Designing a minibinder against a Campylobacter SMI1 / KNR4 family protein

The target is an SMI1 / KNR4 family protein from Campylobacter.

Target sequence: MEWKYVKNTTIDRILEVEKQYNIKLPEDLKQCILSYNNGRPSYNIFDTQKTKNRTIKKLLSYNKEDKENIFTFANIIGEENKNCFPIAIDEFGNFICLQDNKIVLWLHETASVEFIANSFNEFLELLHK

Starting binder sequence: QTARALETRLYREALANGSEAAFEAAQAELKAALPDYDFRFYYFPPDDDDDGSPTIIIIYRKR

This is the structural model for those sequences.
Amino acid sequence: MEWKYVKNTTIDRILEVEKQYNIKLPEDLKQCILSYNNGRPSYNIFDTQKTKNRTIKKLLSYNKEDKENIFTFANIIGEENKNCFPIAIDEFGNFICLQDNKIVLWLHETASVEFIANSFNEFLELLHK
Amino acid sequence: QTARALETRLYREALANGSEAAFEAAQAELKAALPDYDFRFYYFPPDDDDDGSPTIIIIYRKR
């Protein structure tokens, strides 16, 4: 799987996010962020138990200077659901989030949460063309 | 017919035109058509090295 539009980040920037939001990011997610921060995966379609043909647009950036960054999107969803930490987005305004160490989709139309996967690597394994 | 259907149409129109002006027009139309709703709108233009796809977020809740 290829990743486009990667903007490199650092472990210090990831640690800053963990400190600011009082969260411990899973190690598999941190390794992906270090390699592919801000990236768009070439396999970008996934199915949940509830819904087929969900998409991922990109990972949110851990760099404050990037437009679609963790800080901006965490503030947006923090007014809607304080138990969701956003890590990626789709093209339709939905947020792919960490919640209780699982990967979930926050749906903007209903404010509901849909389960995706038990870990970030499991989520990546769901991605297809 | 519904808030979701109108939002979907206007979202597609704003994405197809790729402009903040189109998105602002969609905002005005949504507010006029759905006066009982509170809206939060976010527009993120594409990065300079991206393929030109903006991110549009429309969050709406009935009062």

All structures and effects on binding described here are computed predictions, not measurements.

The first variant is p.Arg40Ser + p.Asp47Pro + p.Ile57Thr, and its predicted hold on the target loosens greatly. In the starting binder, Arg40 forms salt bridges with target Glu79 and Glu80, Asp47 pairs with target Lys7, and Ile57 rests against target Phe73, Gly93 and Phe95. The variant cannot be placed reliably on the target. Losing charge pairs and hydrophobic surface together is a likely cause, but no single edit can be blamed. The starting sequence remains the working design.

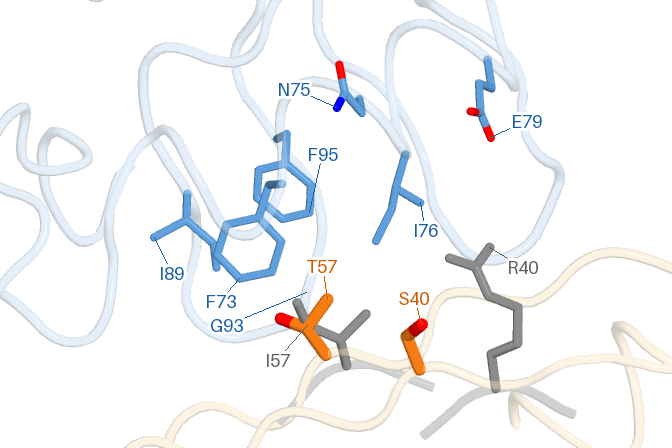
Binder edits p.Ile57Thr and p.Arg40Ser near target Phe73, Ile76, Glu79 and Phe95, with old side chains gray, new ones orange and target residues blue. These views use one predicted model apiece and draw its polar contacts as dashes; only those that persist from model to model count as bonds in the text.

The p.Thr8Ser + p.Leu15Ala variant has a higher computed affinity than the working design. Both positions lie in the binder's first helix. Leu15 only grazes target Glu91, while Thr8 and both replacements make no lasting contact, so the contacts do not explain the gain. Both edits are carried forward.

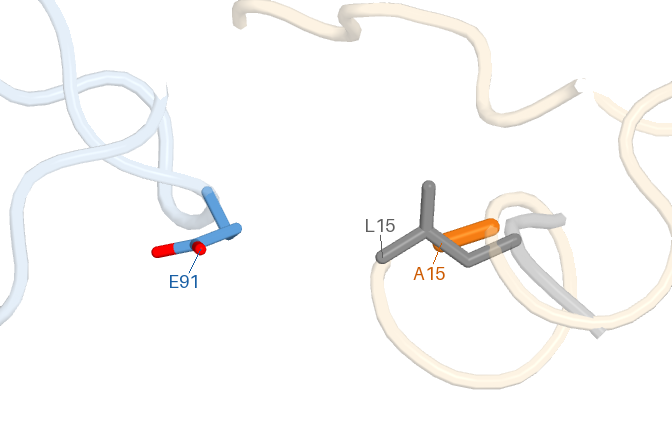
Binder edit p.Leu15Ala beside target Glu91.

After p.Asp49Glu, binding is predicted to be about unchanged. Either acid in this binder loop merely brushes target Tyr5 and Lys7, so the extra methylene adds little to the interface. The edit is not kept.

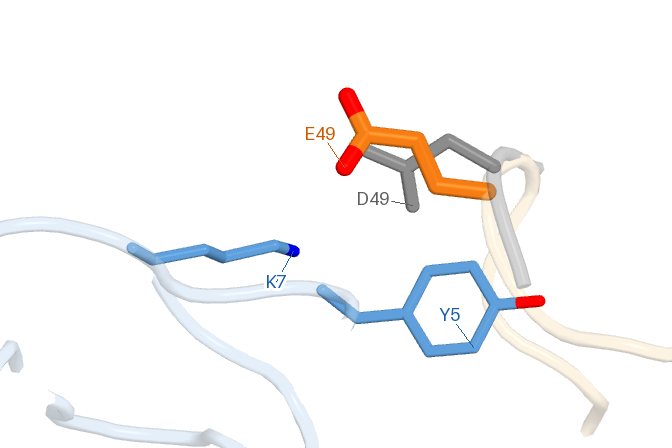
Binder edit p.Asp49Glu with target Tyr5 and Lys7.

The modelled interaction of the p.Arg4Leu variant gains strength over the working design. In the binder's first helix, Arg4 forms a salt bridge with target Glu109, whereas leucine lies against both Glu109 and Thr110. Binder Tyr11 also shifts its hydrogen bonding from the backbone of target Glu91 to that of Phe92 and Gly93. The salt bridge appears dispensable, perhaps because it scarcely repays the cost of immobilizing and desolvating arginine. Leu4 joins the working design.

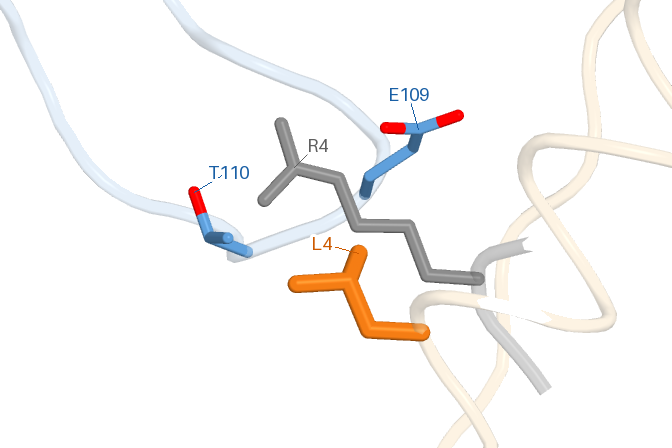
Binder edit p.Arg4Leu with target Glu109 and Thr110.

With p.Asp49Glu made in this new background, the binder's predicted hold loosens. The glutamate again only skims target Tyr5 and Lys7, but binder Leu4 leaves target Thr110 and binder Glu7 loses its hydrogen bond to target His108. The cost may therefore be indirect and depend on the surrounding sequence. Asp49 stays.

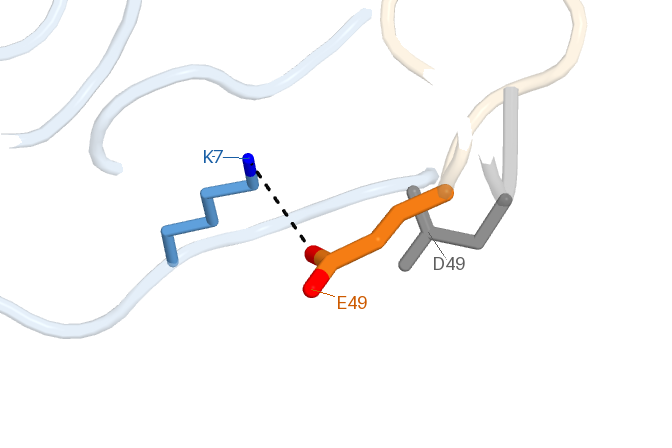
Binder edit p.Asp49Glu near target Lys7.

The p.Ile58Leu variant's expected affinity is far lower than that of the working design. In the binder's second strand, Leu58 gains a backbone hydrogen bond to target His108, which isoleucine hardly reaches, yet the first helix loses contacts with target His108, Glu109 and Thr110. Side chains branched at the beta carbon favor strands, so leucine may support this segment less well. The edit is dropped.

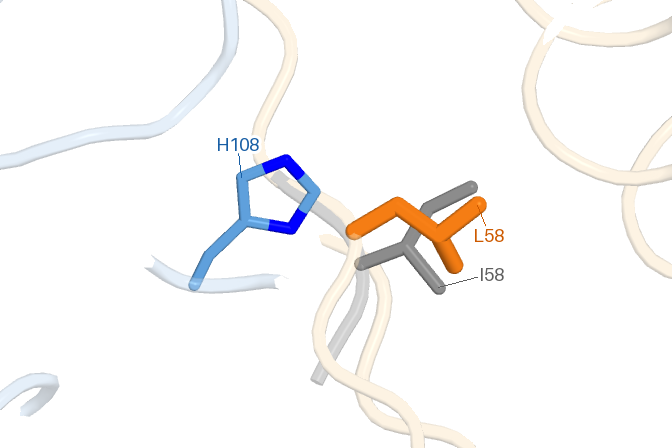
Binder edit p.Ile58Leu beside target His108.

Binding after p.Phe44Tyr is predicted to be greatly reduced. Phe44, in the binder's first strand, nestles among target Glu68, Thr72, Phe73 and Ile76. Tyrosine keeps all but the Glu68 contact. Its hydroxyl is probably hard to accommodate in this largely nonpolar site, and Phe44 is retained.

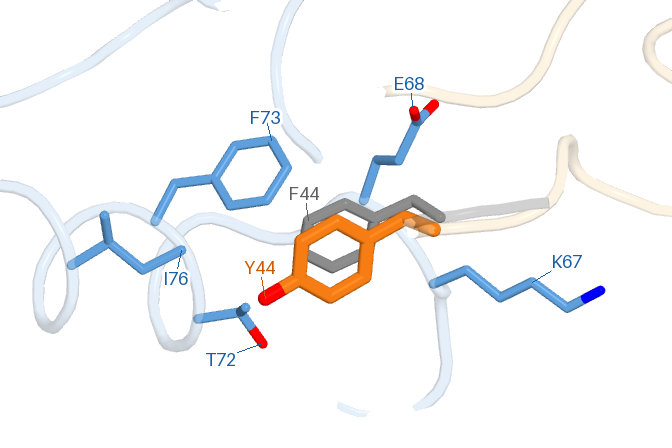
Binder edit p.Phe44Tyr among target Glu68, Thr72, Phe73 and Ile76.

The computed interaction of the p.Asp50Gly variant loses much strength against the working design. Binder Asp50 lies against target Tyr5 and forms a salt bridge with target Arg40. Glycine gives up the bridge and most of the packing, and may also make the loop more flexible. Neighboring binder Asp51 picks up the target arginine, apparently without making up the loss. Asp50 stays.

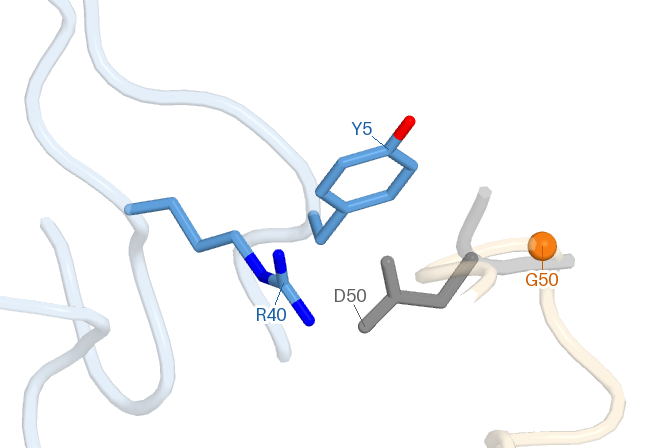
Binder edit p.Asp50Gly with target Tyr5 and Arg40.

With p.Leu4Phe + p.Asp50Asn, the modelled hold loosens sharply. Binder Asn50 still meets target Tyr5 but has no charge to pair with target Arg40, while binder Phe4 loses leucine's contacts with target Glu109 and Thr110. This fits a need for negative charge at position 50, although the phenylalanine may share the blame. Neither edit is kept.

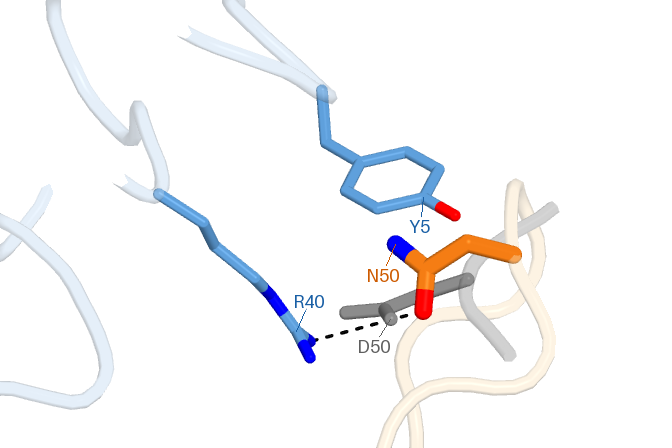
Binder edit p.Asp50Asn with target Tyr5 and Arg40.

The p.Ala15Leu + p.Asp47Glu + p.Ile58Val variant has a far lower predicted affinity. Binder Leu15 makes no lasting contact, and Val58 gains a backbone hydrogen bond to target His108. The longer acid at binder position 47 pairs with target Lys58 as well as Lys7, but also approaches target Glu68. That repulsion could contribute, as could lost packing along the first helix, but the effects cannot be separated. The working design stands.

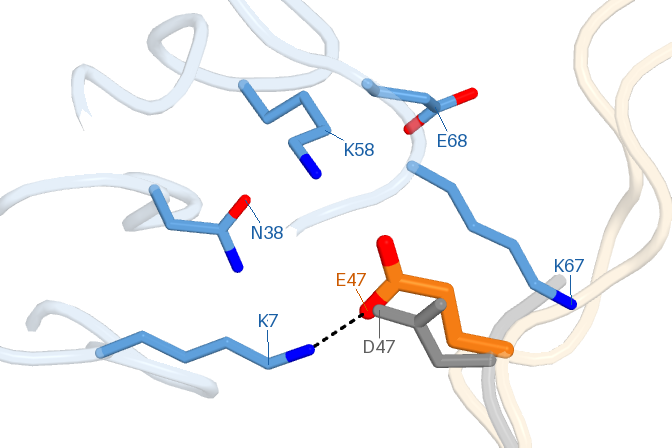
Binder edit p.Asp47Glu near target Lys7, Lys58, Lys67 and Glu68.

After p.Asp47Met + p.Ile57Phe, computed binding is much reduced. Binder Met47 trades the salt bridge to target Lys7 for packing against Lys67. Binder Phe57 retains target Phe73 and Phe95 and also reaches Ile76, Gly93 and His108. Wider contact need not mean a better fit: the ring may crowd the site, or the lost charge may outweigh it. Both edits are discarded.

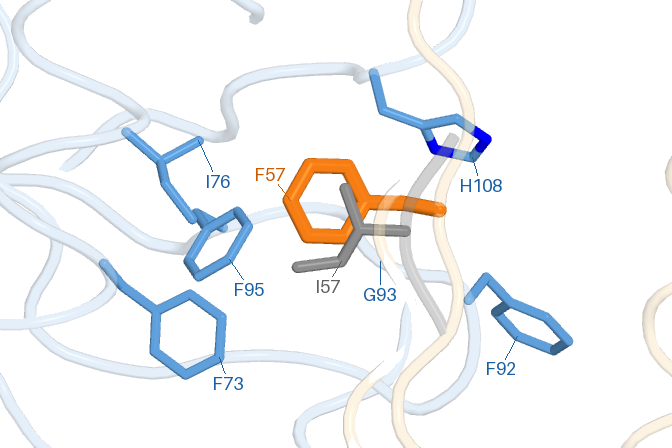
Binder edit p.Ile57Phe among target Phe73, Ile76, Phe95 and His108.

The interaction made by the p.Ile59Ser variant is expected to lose a great deal of strength. Ile59, in the binder's second strand, leans on target Trp106 and Glu80. Serine makes a hydrogen bond to Glu80 but no longer meets the tryptophan, which suggests that nonpolar coverage is worth more here than an added polar bond. Ile59 stays.

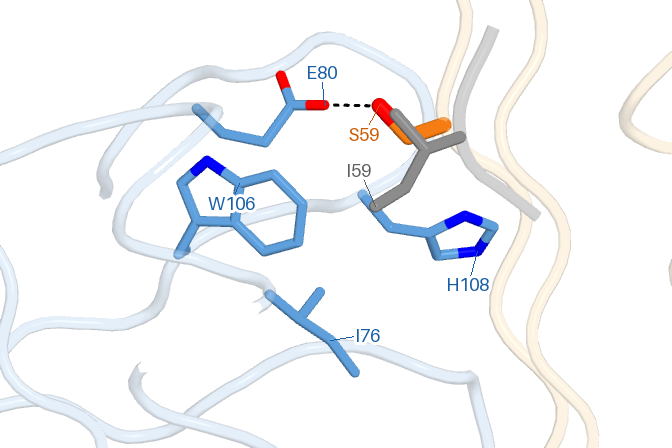
Binder edit p.Ile59Ser near target Glu80 and Trp106.

With p.Leu4Val + p.Ile59Val + p.Arg61Gln, the predicted hold again loosens greatly. Each binder side chain becomes shorter: Val4 loses target Glu109 and Thr110, Val59 loses target Trp106, and Gln61 gives up a faint contact with target Glu80. The loss of Trp106 echoes the serine variant, though it is not isolated here. None of the edits is adopted.

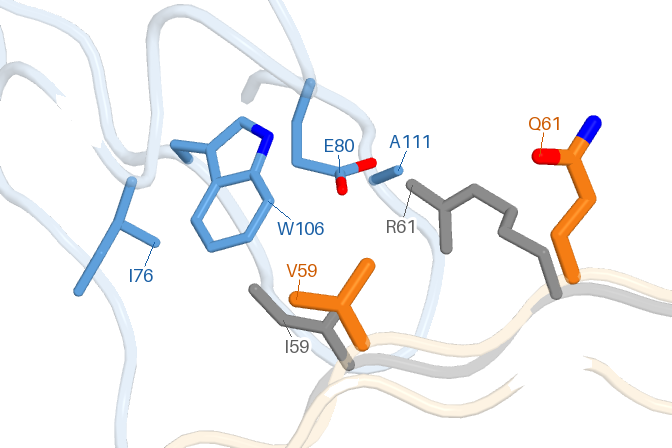
Binder edits p.Ile59Val and p.Arg61Gln near target Glu80, Trp106 and Ala111.

The p.Leu4Ile + p.Tyr11Glu + p.Gln27Arg variant's modelled affinity is higher than that of the working design. Binder Ile4 only grazes target Glu109. Binder Glu11 just reaches target Glu91, giving up tyrosine's hydrogen bonds to the backbone of Phe92 and Gly93 and its packing against Phe92 and His108. Position 27, in the binder's second helix, has no lasting contact before or after.

As the first helix sheds contacts, the second strand gains them. The backbone of binder Ile58 bonds to target His108, while binder Arg61 bonds to the His108 backbone and rests on target Ala111. Better seating of the strand may explain the gain, but only partly, since similar contacts arise with p.Ile58Leu. All three edits enter the working design.

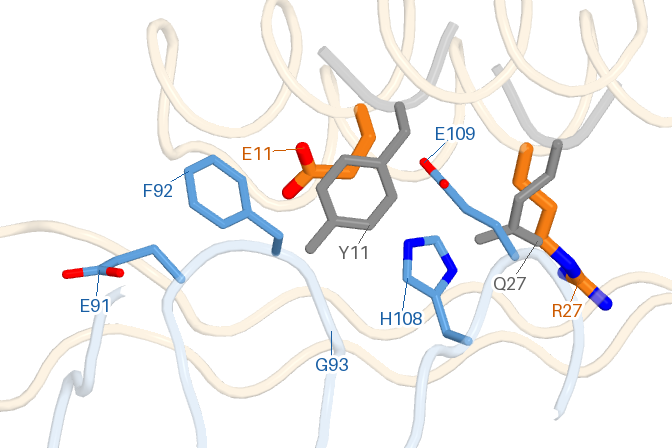
Binder edits p.Tyr11Glu and p.Gln27Arg, shown with target Glu91, Phe92, Gly93 and His108.

Predicted binding after p.Asp51Thr + p.Ile58Val is essentially unchanged. Binder Thr51 loses the salt bridge to target Arg40 and only brushes Tyr5, while binder Val58 preserves the backbone bond to target His108. Asp51 thus seems less important than Asp50, and the tolerance of valine fits a preference for beta branching at position 58. The edits are not carried forward.

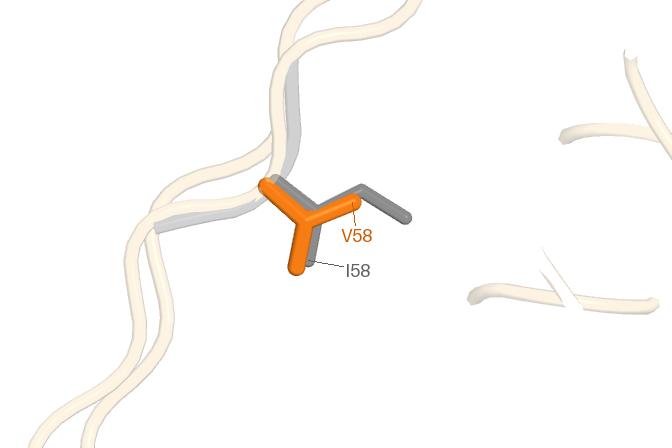
Binder edit p.Ile58Val, with no target residue near enough to be drawn.

The computed interaction of the p.Ile4Leu + p.Ser53Arg variant is far weaker than that of the working design. Binder Leu4 regains packing against target Glu109. In the binder's loop, Ser53 lightly touches target Lys57, whereas arginine finds no steady partner. A bulky cation may be unwelcome near that lysine, but the contacts do not settle the cause. Both edits are dropped.

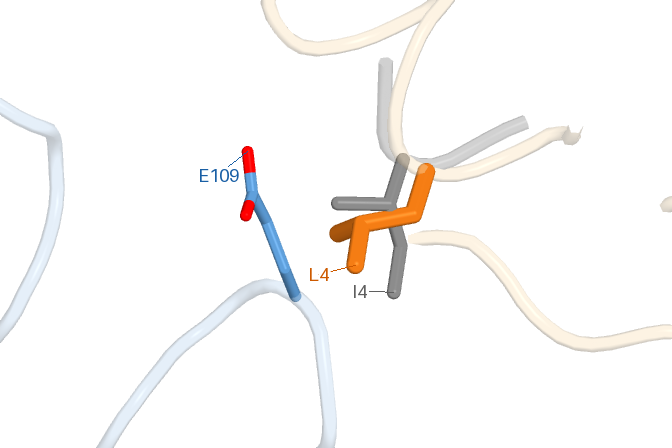
Binder edit p.Ile4Leu beside target Glu109.

With p.Glu7Arg + p.Glu11Tyr + p.Asp49Glu, the binder's hold is predicted to loosen. Binder Arg7 replaces a repulsion from target Glu109 with a salt bridge and also bonds to target His108. Binder Tyr11 recovers its contacts with target Phe92, Gly93 and His108, and binder Glu49 remains peripheral. Despite the local gains, binder Phe44, Thr55 and Arg61 each lose a contact. The working design is kept.

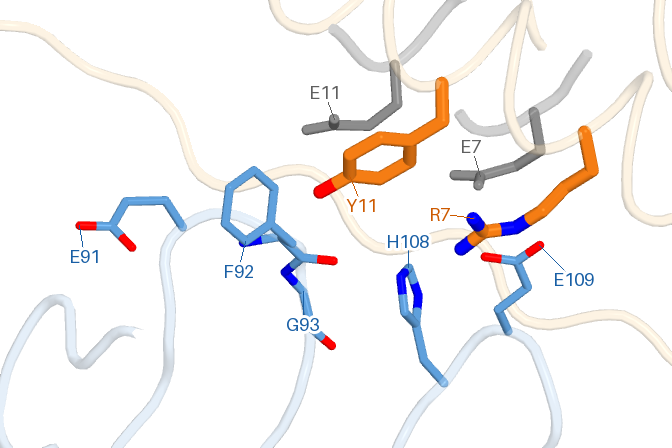
Binder edits p.Glu11Tyr and p.Glu7Arg near target Phe92, Gly93, His108 and Glu109.

The p.Glu7Arg + p.Glu11Tyr variant also has a lower expected affinity than the working design, so the decline does not require Glu49. The helix makes the same new contacts, and binder Arg61 again loses its bond to the target His108 backbone, this time along with its packing against Ala111. The helix and strand may compete for this part of the target. Neither edit is adopted.

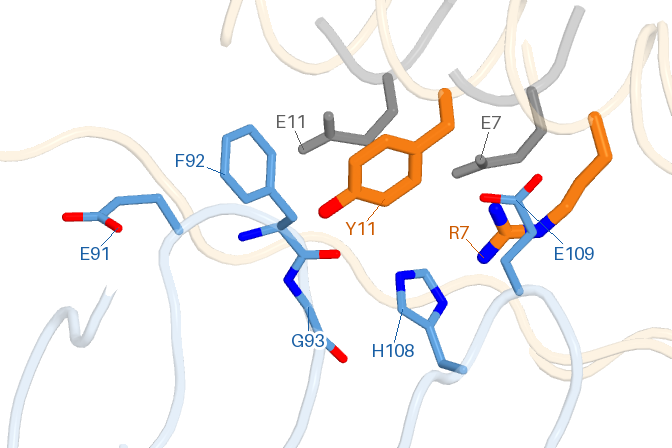
Binder edits p.Glu11Tyr and p.Glu7Arg with target Glu91, Phe92, His108 and Glu109.

The best design overall carries p.Arg4Ile + p.Thr8Ser + p.Tyr11Glu + p.Leu15Ala + p.Gln27Arg relative to the start. It is predicted to bind far better than the starting binder, with a confidently modelled interface.

Final binder sequence: QTAIALESRLEREAAANGSEAAFEAARAELKAALPDYDFRFYYFPPDDDDDGSPTIIIIYRKR

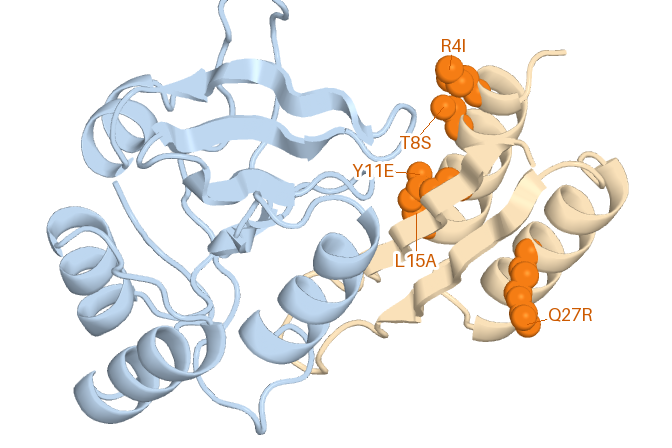
The whole final complex, with the target pale blue, the binder pale orange and side chains that differ from the start as orange spheres.

The predictions favor a binder whose strands carry the interface with well-fitted hydrophobic side chains: Tyr42 on target Ile76, Phe44 on target Thr72, Phe73 and Ile76, Ile57 on target Phe73 and Phe95, and Ile59 on target Trp106. Position 58 bonds to target His108 through its backbone and appears to prefer a beta-branched residue. Polar partners surround this core. Binder Arg40 and Arg61 meet the target's acidic Glu79 and Glu80 patch, binder Thr55 bonds to target Lys57 and Glu68, binder Asp47 pairs with target Lys7 and Lys67, and binder Asp50 pairs with target Arg40.

In the binder, the predictions argue against tyrosine at 44, glycine at 50, leucine at 58 and serine at 59, and glutamate at 49 is neutral at best. Replacing Asp47 or Ile57 also looks unfavorable, though only combined edits test this. In the first helix, they favor leucine or isoleucine at position 4 and an otherwise light touch on the target, since added contacts there may come at the expense of the strands.